Student: How does a nanobody grip a site that mixes greasy side chains, charges and strand backbone needing hydrogen-bond partners? That is the problem posed by this SpoVT-AbrB domain-containing protein from Pseudoalteromonas.

The target: MFFKTTVWSSGKPNNITGAGFGIRIPKEIKENIFSEQWGHVLIKTNNHSFKVDITPGFWNKCNELRNPQIGLWLIENKLNHWKSGFPSEVGVEYLGSQDFKLTTI

The starting nanobody: QVQLQESGGGLVQAGGSLRLSCAASGNFSSIIMGGWYRQAPGKEREFVAGIVGESLTNYADSVKGRFTISRDNAKNTVYLQMNSLKPEDTAVYYCAVLARDLSGGGELEEYWGQGTQVTVSS

This is the structural model for those sequences.
Amino acid sequence: MFFKTTVWSSGKPNNITGAGFGIRIPKEIKENIFSEQWGHVLIKTNNHSFKVDITPGFWNKCNELRNPQIGLWLIENKLNHWKSGFPSEVGVEYLGSQDFKLTTI
Amino acid sequence: QVQLQESGGGLVQAGGSLRLSCAASGNFSSIIMGGWYRQAPGKEREFVAGIVGESLTNYADSVKGRFTISRDNAKNTVYLQMNSLKPEDTAVYYCAVLARDLSGGGELEEYWGQGTQVTVSS
Repeated sequence: MFFKTTVWSSGKPNNITGAGFGIRIPKEIKENIFSEQWGHVLIKTNNHSFKVDITPGFWNKCNELRNPQIGLWLIENKLNHWKSGFPSEVGVEYLGSQDFKLTTI
Repeated sequence: QVQLQESGGGLVQAGGSLRLSCAASGNFSSIIMGGWYRQAPGKEREFVAGIVGESLTNYADSVKGRFTISRDNAKNTVYLQMNSLKPEDTAVYYCAVLARDLSGGGELEEYWGQGTQVTVSS
């Protein structure tokens, strides 16, 4: 099952290392699909697979998956720059279990 | 076991409208996600529209502004209203639903319909 979401970045992301990038998780996806028992999710792309840790901050306040490997994938696909107020969009496919696939739109 | 039944497909002229329905039956939780996908001959299946929970909707760029996904929880049914249809919308349309199978211990499962043909003539 597929959904669209937006890219998140810190105030000063690193456009070389991918640090300071992530993707937003819609509240409805977090509440209905994510589990508090999860310590991480597995993120897949066409060429890579990597773990993204889920912190207590994710459950309390933040609805973002943050990881430099997400950032590197964004840079590779030229999704790391956008007009203010119009963040880049990405596709996310839920694959079952704790597994998600990132795709370009 | 959960089963999906699509209906409402058919032949329509360009600029016309169709409404697809996807009725879910069986022993399952409320629908967590509903979605419509399509596959044209010789192409991969592609996402068309999705609804998460009650109101979070997403659309493929090619259908945004023309198609509307909705749901009726009392009928366990997901709808796709398709307006301003174009020949490039011609495809088999598949409904998909994410729900918990209450027969097997409440595991989160993805269910698919058999598809309904939509043909848009020029």

Tutor: The structures and outcomes here come from computation, so they are plausible but untested. Numbering runs sequentially along each chain, without an antibody scheme, and substitutions are always the binder's.

Student: What does G34A/L56Y do? G34 in CDR1 grazes target M1, and L56 in CDR2 rests on target P26 and E28.

Tutor: Predicted affinity rises, making this the parent sequence. Both positions keep their contacts, and Y56 adds a hydrogen bond to the target K4 backbone. That bond may explain the gain, though A34 could contribute.

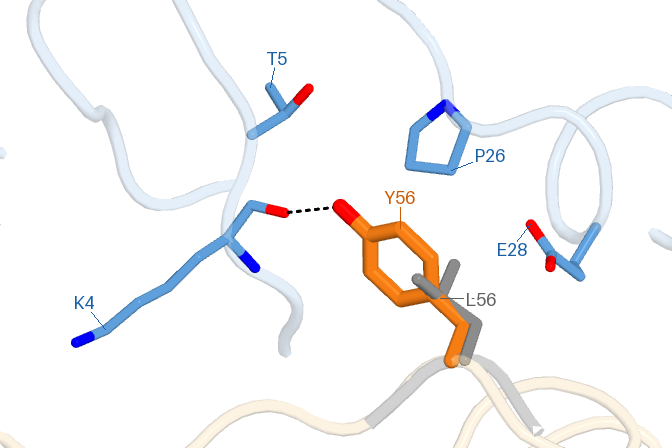
L56Y near target K4, P26 and E28, with the old side chain gray, the new one orange and target residues blue. Only one of the repeated predictions is pictured each time, with dashes for its possible hydrogen bonds; some don't hold up in repeat predictions, and the text doesn't count them.

Student: And V52I/N58D? V52 meets target E28 and I29; N58 touches target F3 and K4, bonding to the latter's backbone.

Tutor: Predicted affinity holds level, so the parent stays. I52 keeps valine's partners, while D58 touches only K4. Both 56 and 58 lose their bonds to that backbone, apparently at little net cost.

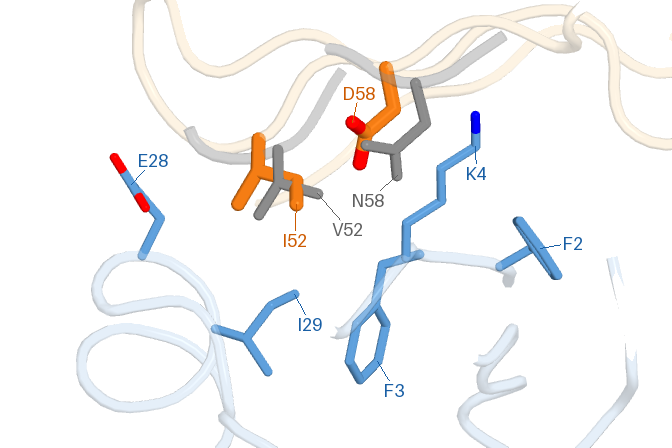
V52I/N58D beside target F3, K4, E28 and I29.

Student: What about A34V/Y59R/L98I? A34 grazes target M1, Y59's backbone bonds to target K4, and L98 in CDR3 contacts target I33 and Y94.

Tutor: This variant scores below the parent. Contacts at 34 and 59 persist, but I98 trades target I33 for M1. A side chain branching nearer the backbone may fit less well there.

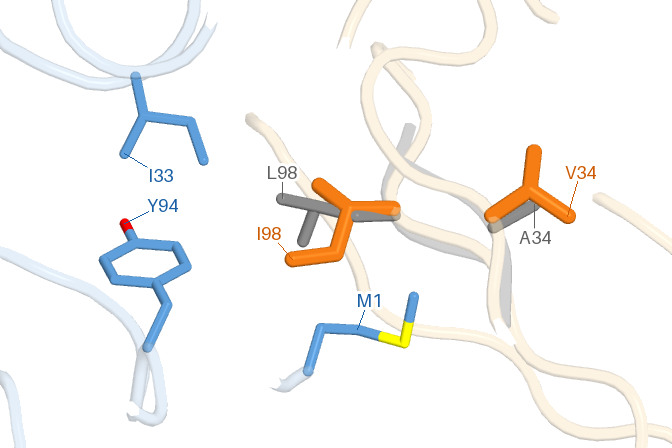
L98I and A34V with target M1, I33 and Y94.

Student: G35E/L98I/L108I? G35 brushes target M1, and both leucines lie against target I33 and Y94.

Tutor: Predicted affinity falls. E35 contacts target M1 and F2 and bonds to F2's backbone, while binder Y37 loses its bond there. I98 loses target I33, and I108 loses target Y94. Either disruption could be responsible.

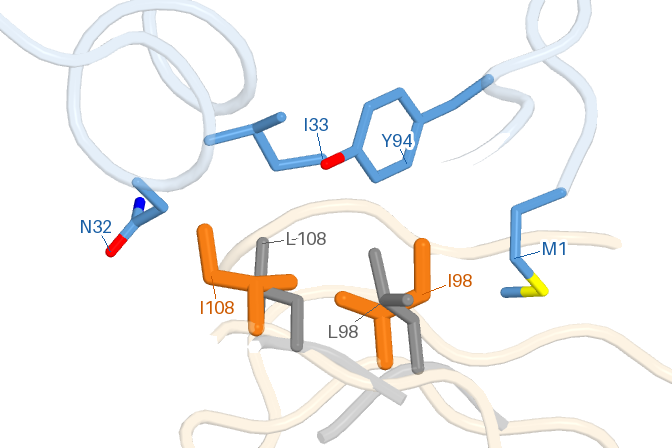
L98I and L108I with target M1, N32, I33 and Y94.

Student: How does G35L/Y59D fare, changing the glycine near target M1 and the tyrosine bonded to target K4?

Tutor: It is expected to reduce affinity. D59 retains the backbone bond. L35 presses against target M1 and F2, but binder E110 and Y37 lose their bonds to those residues, suggesting that bulk at 35 crowds the target's N-terminus.

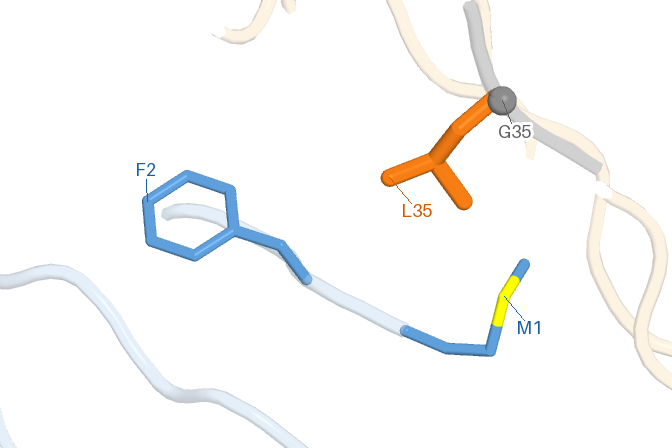
G35L beside target M1 and F2.

Student: And Y59E/L98V, at the backbone bond to target K4 and the contact with target I33 and Y94?

Tutor: It scores below the parent. E59 keeps the bond, but V98 reaches only target M1. Valine is probably too short for the patch that leucine covers.

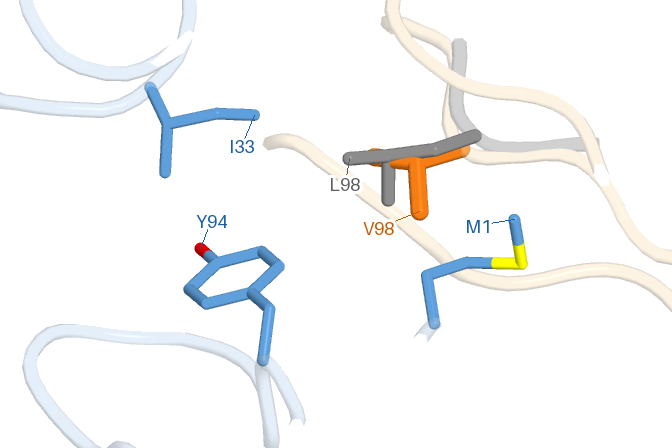
L98V with target M1, I33 and Y94.

Student: N58F/G104R? N58 lies along target F3 and K4, while G104 has no lasting target contact.

Tutor: Predicted affinity is essentially unchanged, and the parent stays. F58 covers target F2 and F3, perhaps making up for asparagine's lost hydrogen bond. R104 finds no stable partner.

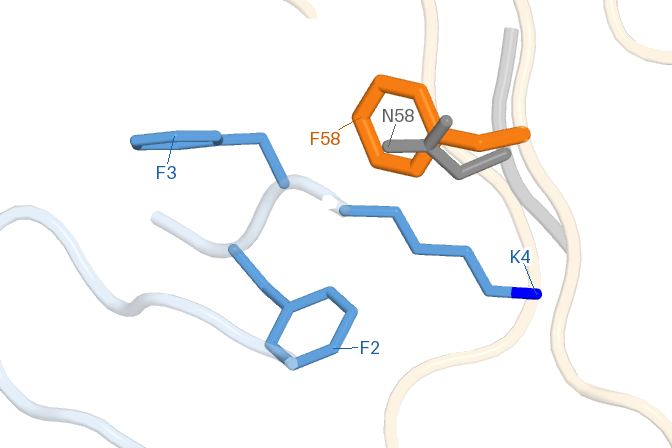
N58F beside target F2, F3 and K4.

Student: What of A34F/Y56F/L98D? A34 grazes target M1, Y56 engages target K4, P26 and E28, and L98 meets target I33 and Y94.

Tutor: Predicted affinity falls sharply, and no reliable binding arrangement emerges. Crowding at 34, the missing hydroxyl at 56 or a charge against a greasy patch could each contribute.

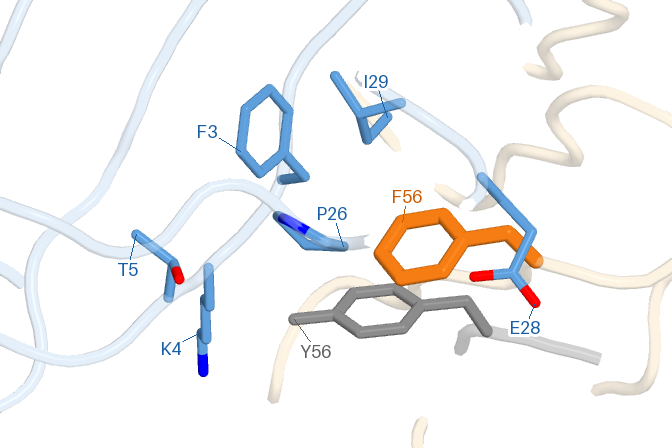
Y56F with target K4, P26, E28 and their neighbors.

Student: I32V/N58F/L102R? Binder I32 touches target N32, N58 meets target F3 and K4, and L102 has no regular partner.

Tutor: This is expected to enhance affinity and becomes the parent sequence. F58 covers target F2 and F3, and Y56 loses its hydrogen bond. Target N32 keeps binder V32, and gains contact with V52 and a bond from R100 to its backbone. Since the earlier N58F variant is neutral, this closer hold on the helix may matter, but no substitution is isolated.

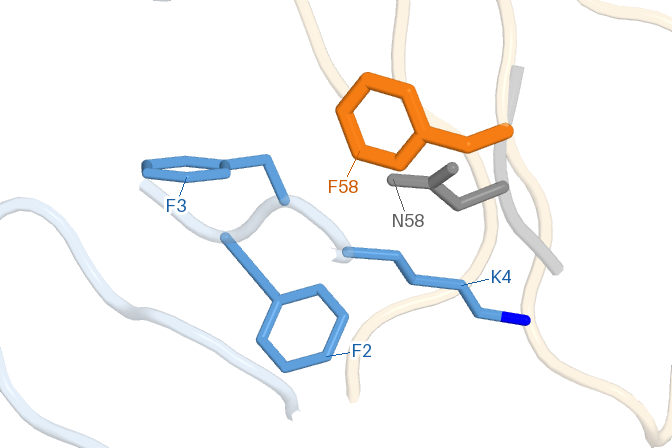
N58F against target F2, F3 and K4.

Student: How about G35I/G53Q/Y56K? The glycines skim target M1 and N32, respectively, and Y56 rests on target P26 and E28.

Tutor: It scores far below the parent, with no dependable placement on the target. Crowding at 35 or losing the ring at 56 is plausible, but there are no contacts to check.

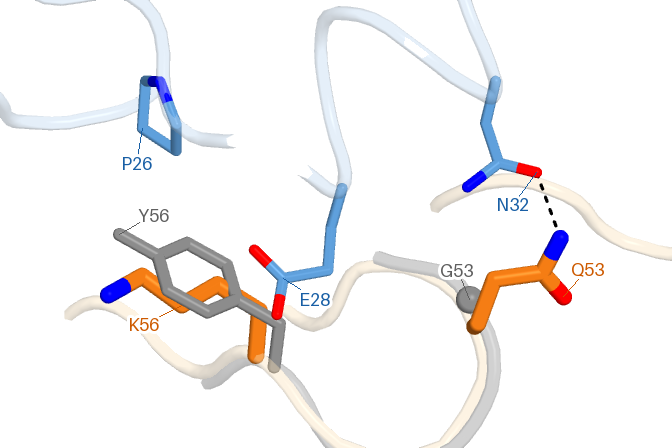
Y56K and G53Q with target P26, E28 and N32.

Student: And G35Y/Y56N/F58M? These sit by target M1, by P26 and E28, and by F2 and F3.

Tutor: Predicted affinity falls steeply. Y35 takes over binder Y37's bond to target F2, N56 abandons its partners for target K4, and Y59 loses its bond. M58 spans target F2 to K4, so bulk at 35 and the missing ring at 56 seem likelier causes.

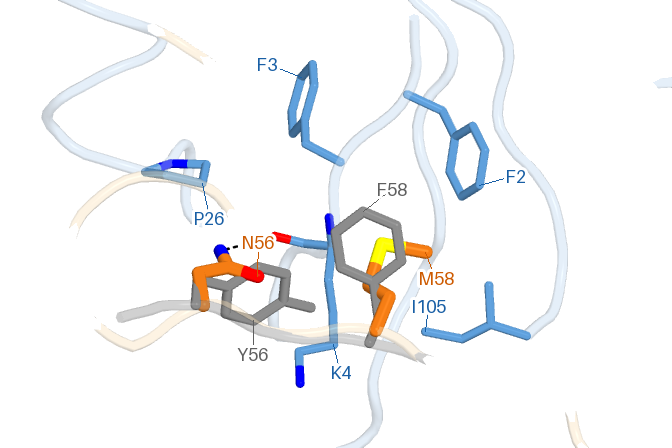
F58M and Y56N near target F2, F3, K4 and P26, with the old binder laid onto the new pose.

Student: M33F/E110V? Both binder residues touch target M1, and E110 bonds to its backbone.

Tutor: This is expected to reduce affinity greatly, and the complex becomes uncertain. Valine cannot make glutamate's side-chain hydrogen bond, and a rigid ring may not fit where methionine bends.

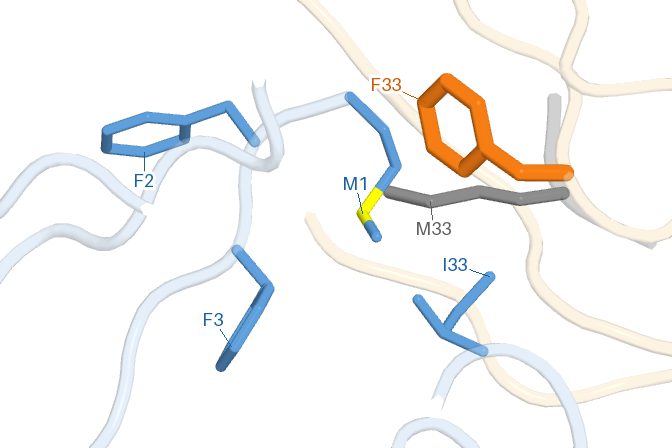
M33F with target M1, F2, F3 and I33.

Student: What about S30R/E54P/A99V, one in each CDR? None of the old residues consistently touches the target.

Tutor: It scores above the parent and replaces it. The new residues make no lasting contacts either, and L98 loses target I33, so contacts don't explain the gain. Proline and valine might stiffen their loops.

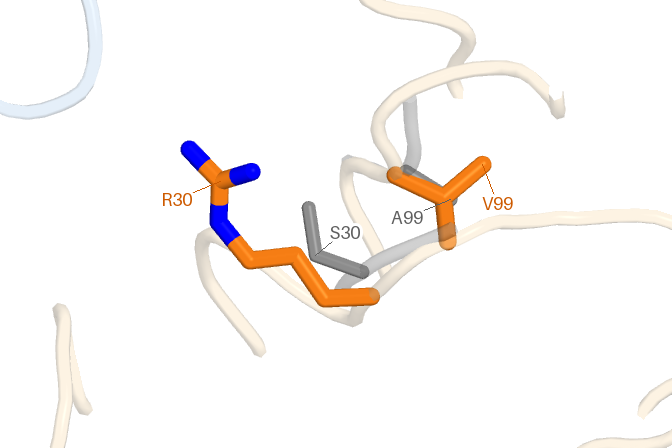
S30R and A99V, with no target residue close enough to draw.

Student: Y56P/F58H/Y59R? Y56 covers target P26 and E28, F58 now spans target F2 to K4, and Y59 bonds to target K4.

Tutor: Predicted affinity falls a long way. P56 disengages, H58 bonds to K4's backbone but leaves F2, and R59 merely brushes K4. One new bond apparently cannot replace so much CDR2 contact.

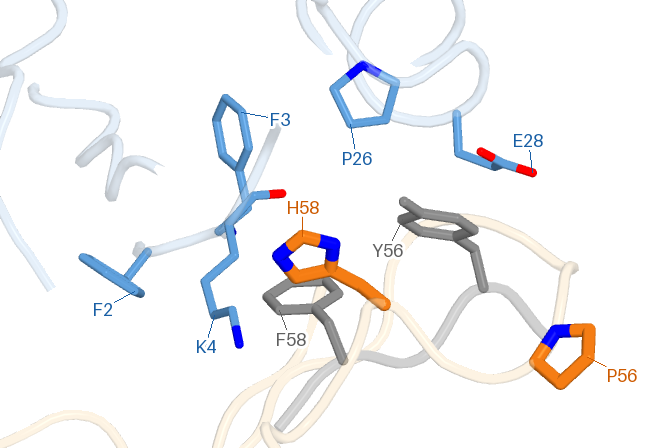
F58H and Y56P with target F2, F3, K4, P26 and E28.

Student: And Y56E/F58L/L108M, changing those same rings at 56 and 58, plus the leucine on target I33 and Y94?

Tutor: It scores far below the parent. E56 only grazes target K4, L58 shifts to target K4 and I105, and M108 trades target Y94 for N32. Binder Y59's bond and D61's salt bridge to K4 disappear. Repulsion between E56 and target E28 may help displace the binder.

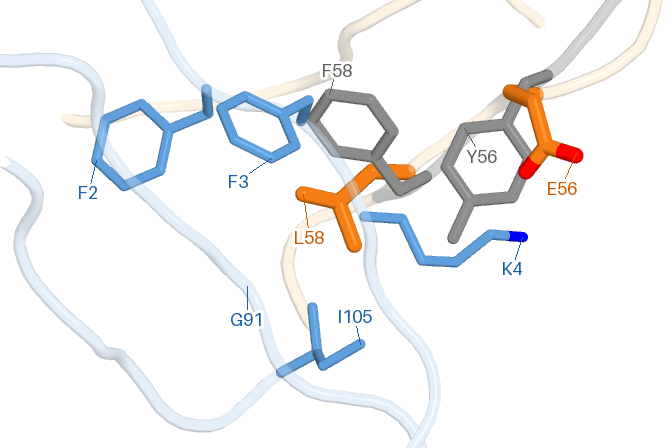
F58L and Y56E near target F2, F3, K4 and I105, with the old binder laid onto the new pose.

Student: G53L/F58Y/L98M? G53 skims target N32, F58 spans target F2 to K4, and L98 touches target M1 and Y94.

Tutor: Predicted affinity stays about the same, so the parent remains. L53's backbone bonds to N32, Y58 adds a bond to F2's backbone, and M98 keeps leucine's partners. The added bonds may only repay the cost of displacing water.

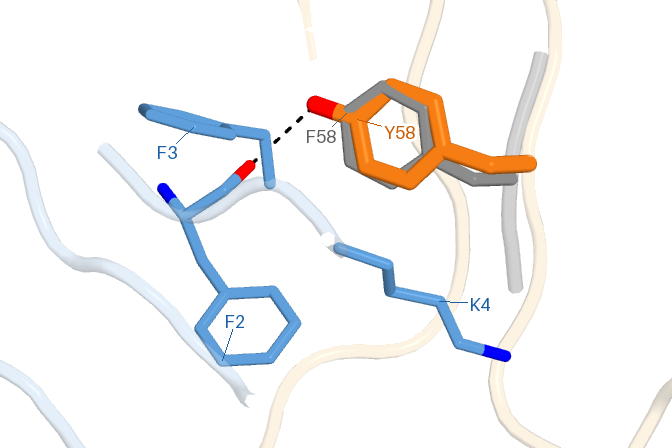
F58Y beside target F2, F3 and K4.

Student: Which design comes out best?

Tutor: The one carrying S30R/I32V/G34A/E54P/L56Y/N58F/A99V/L102R. It scores far above the start, with a confidently predicted interface.

Its sequence: QVQLQESGGGLVQAGGSLRLSCAASGNFSRIVMAGWYRQAPGKEREFVAGIVGPSYTFYADSVKGRFTISRDNAKNTVYLQMNSLKPEDTAVYYCAVLVRDRSGGGELEEYWGQGTQVTVSS

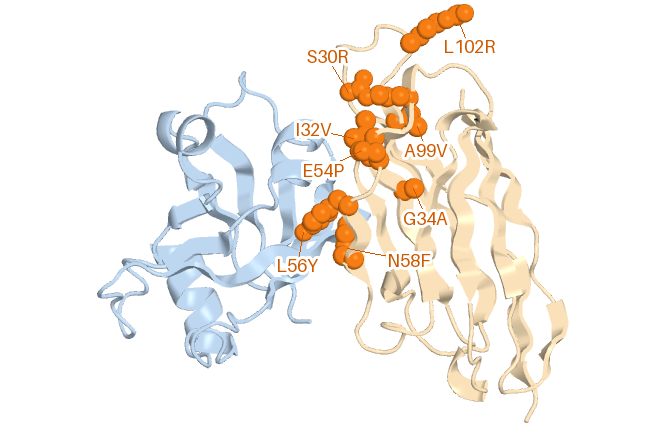
The final complex, with the target pale blue, the binder pale orange and side chains that differ from the start as orange spheres.

Student: So what does this target want from a binder?

Tutor: The predictions favor polar anchors along its first strand: binder E110 and Y37 bonding to the backbone of target M1 and F2, and Y59's backbone and acidic D61 holding target K4. Nonpolar side chains surround these, with binder M33 and A96 on M1, and F47 and an aromatic 58 on F2.

They also favor tyrosine at 56 over target P26 and E28, binder V32, V52 and R100 around target N32, leucine or perhaps methionine at 98 against target Y94, and L108 on target I33 and Y94.

They disfavor enlarging G35, putting isoleucine, valine or aspartate at 98, replacing Y56, or changing M33 and E110 together. Every variant combines substitutions, so each single-position preference remains an inference.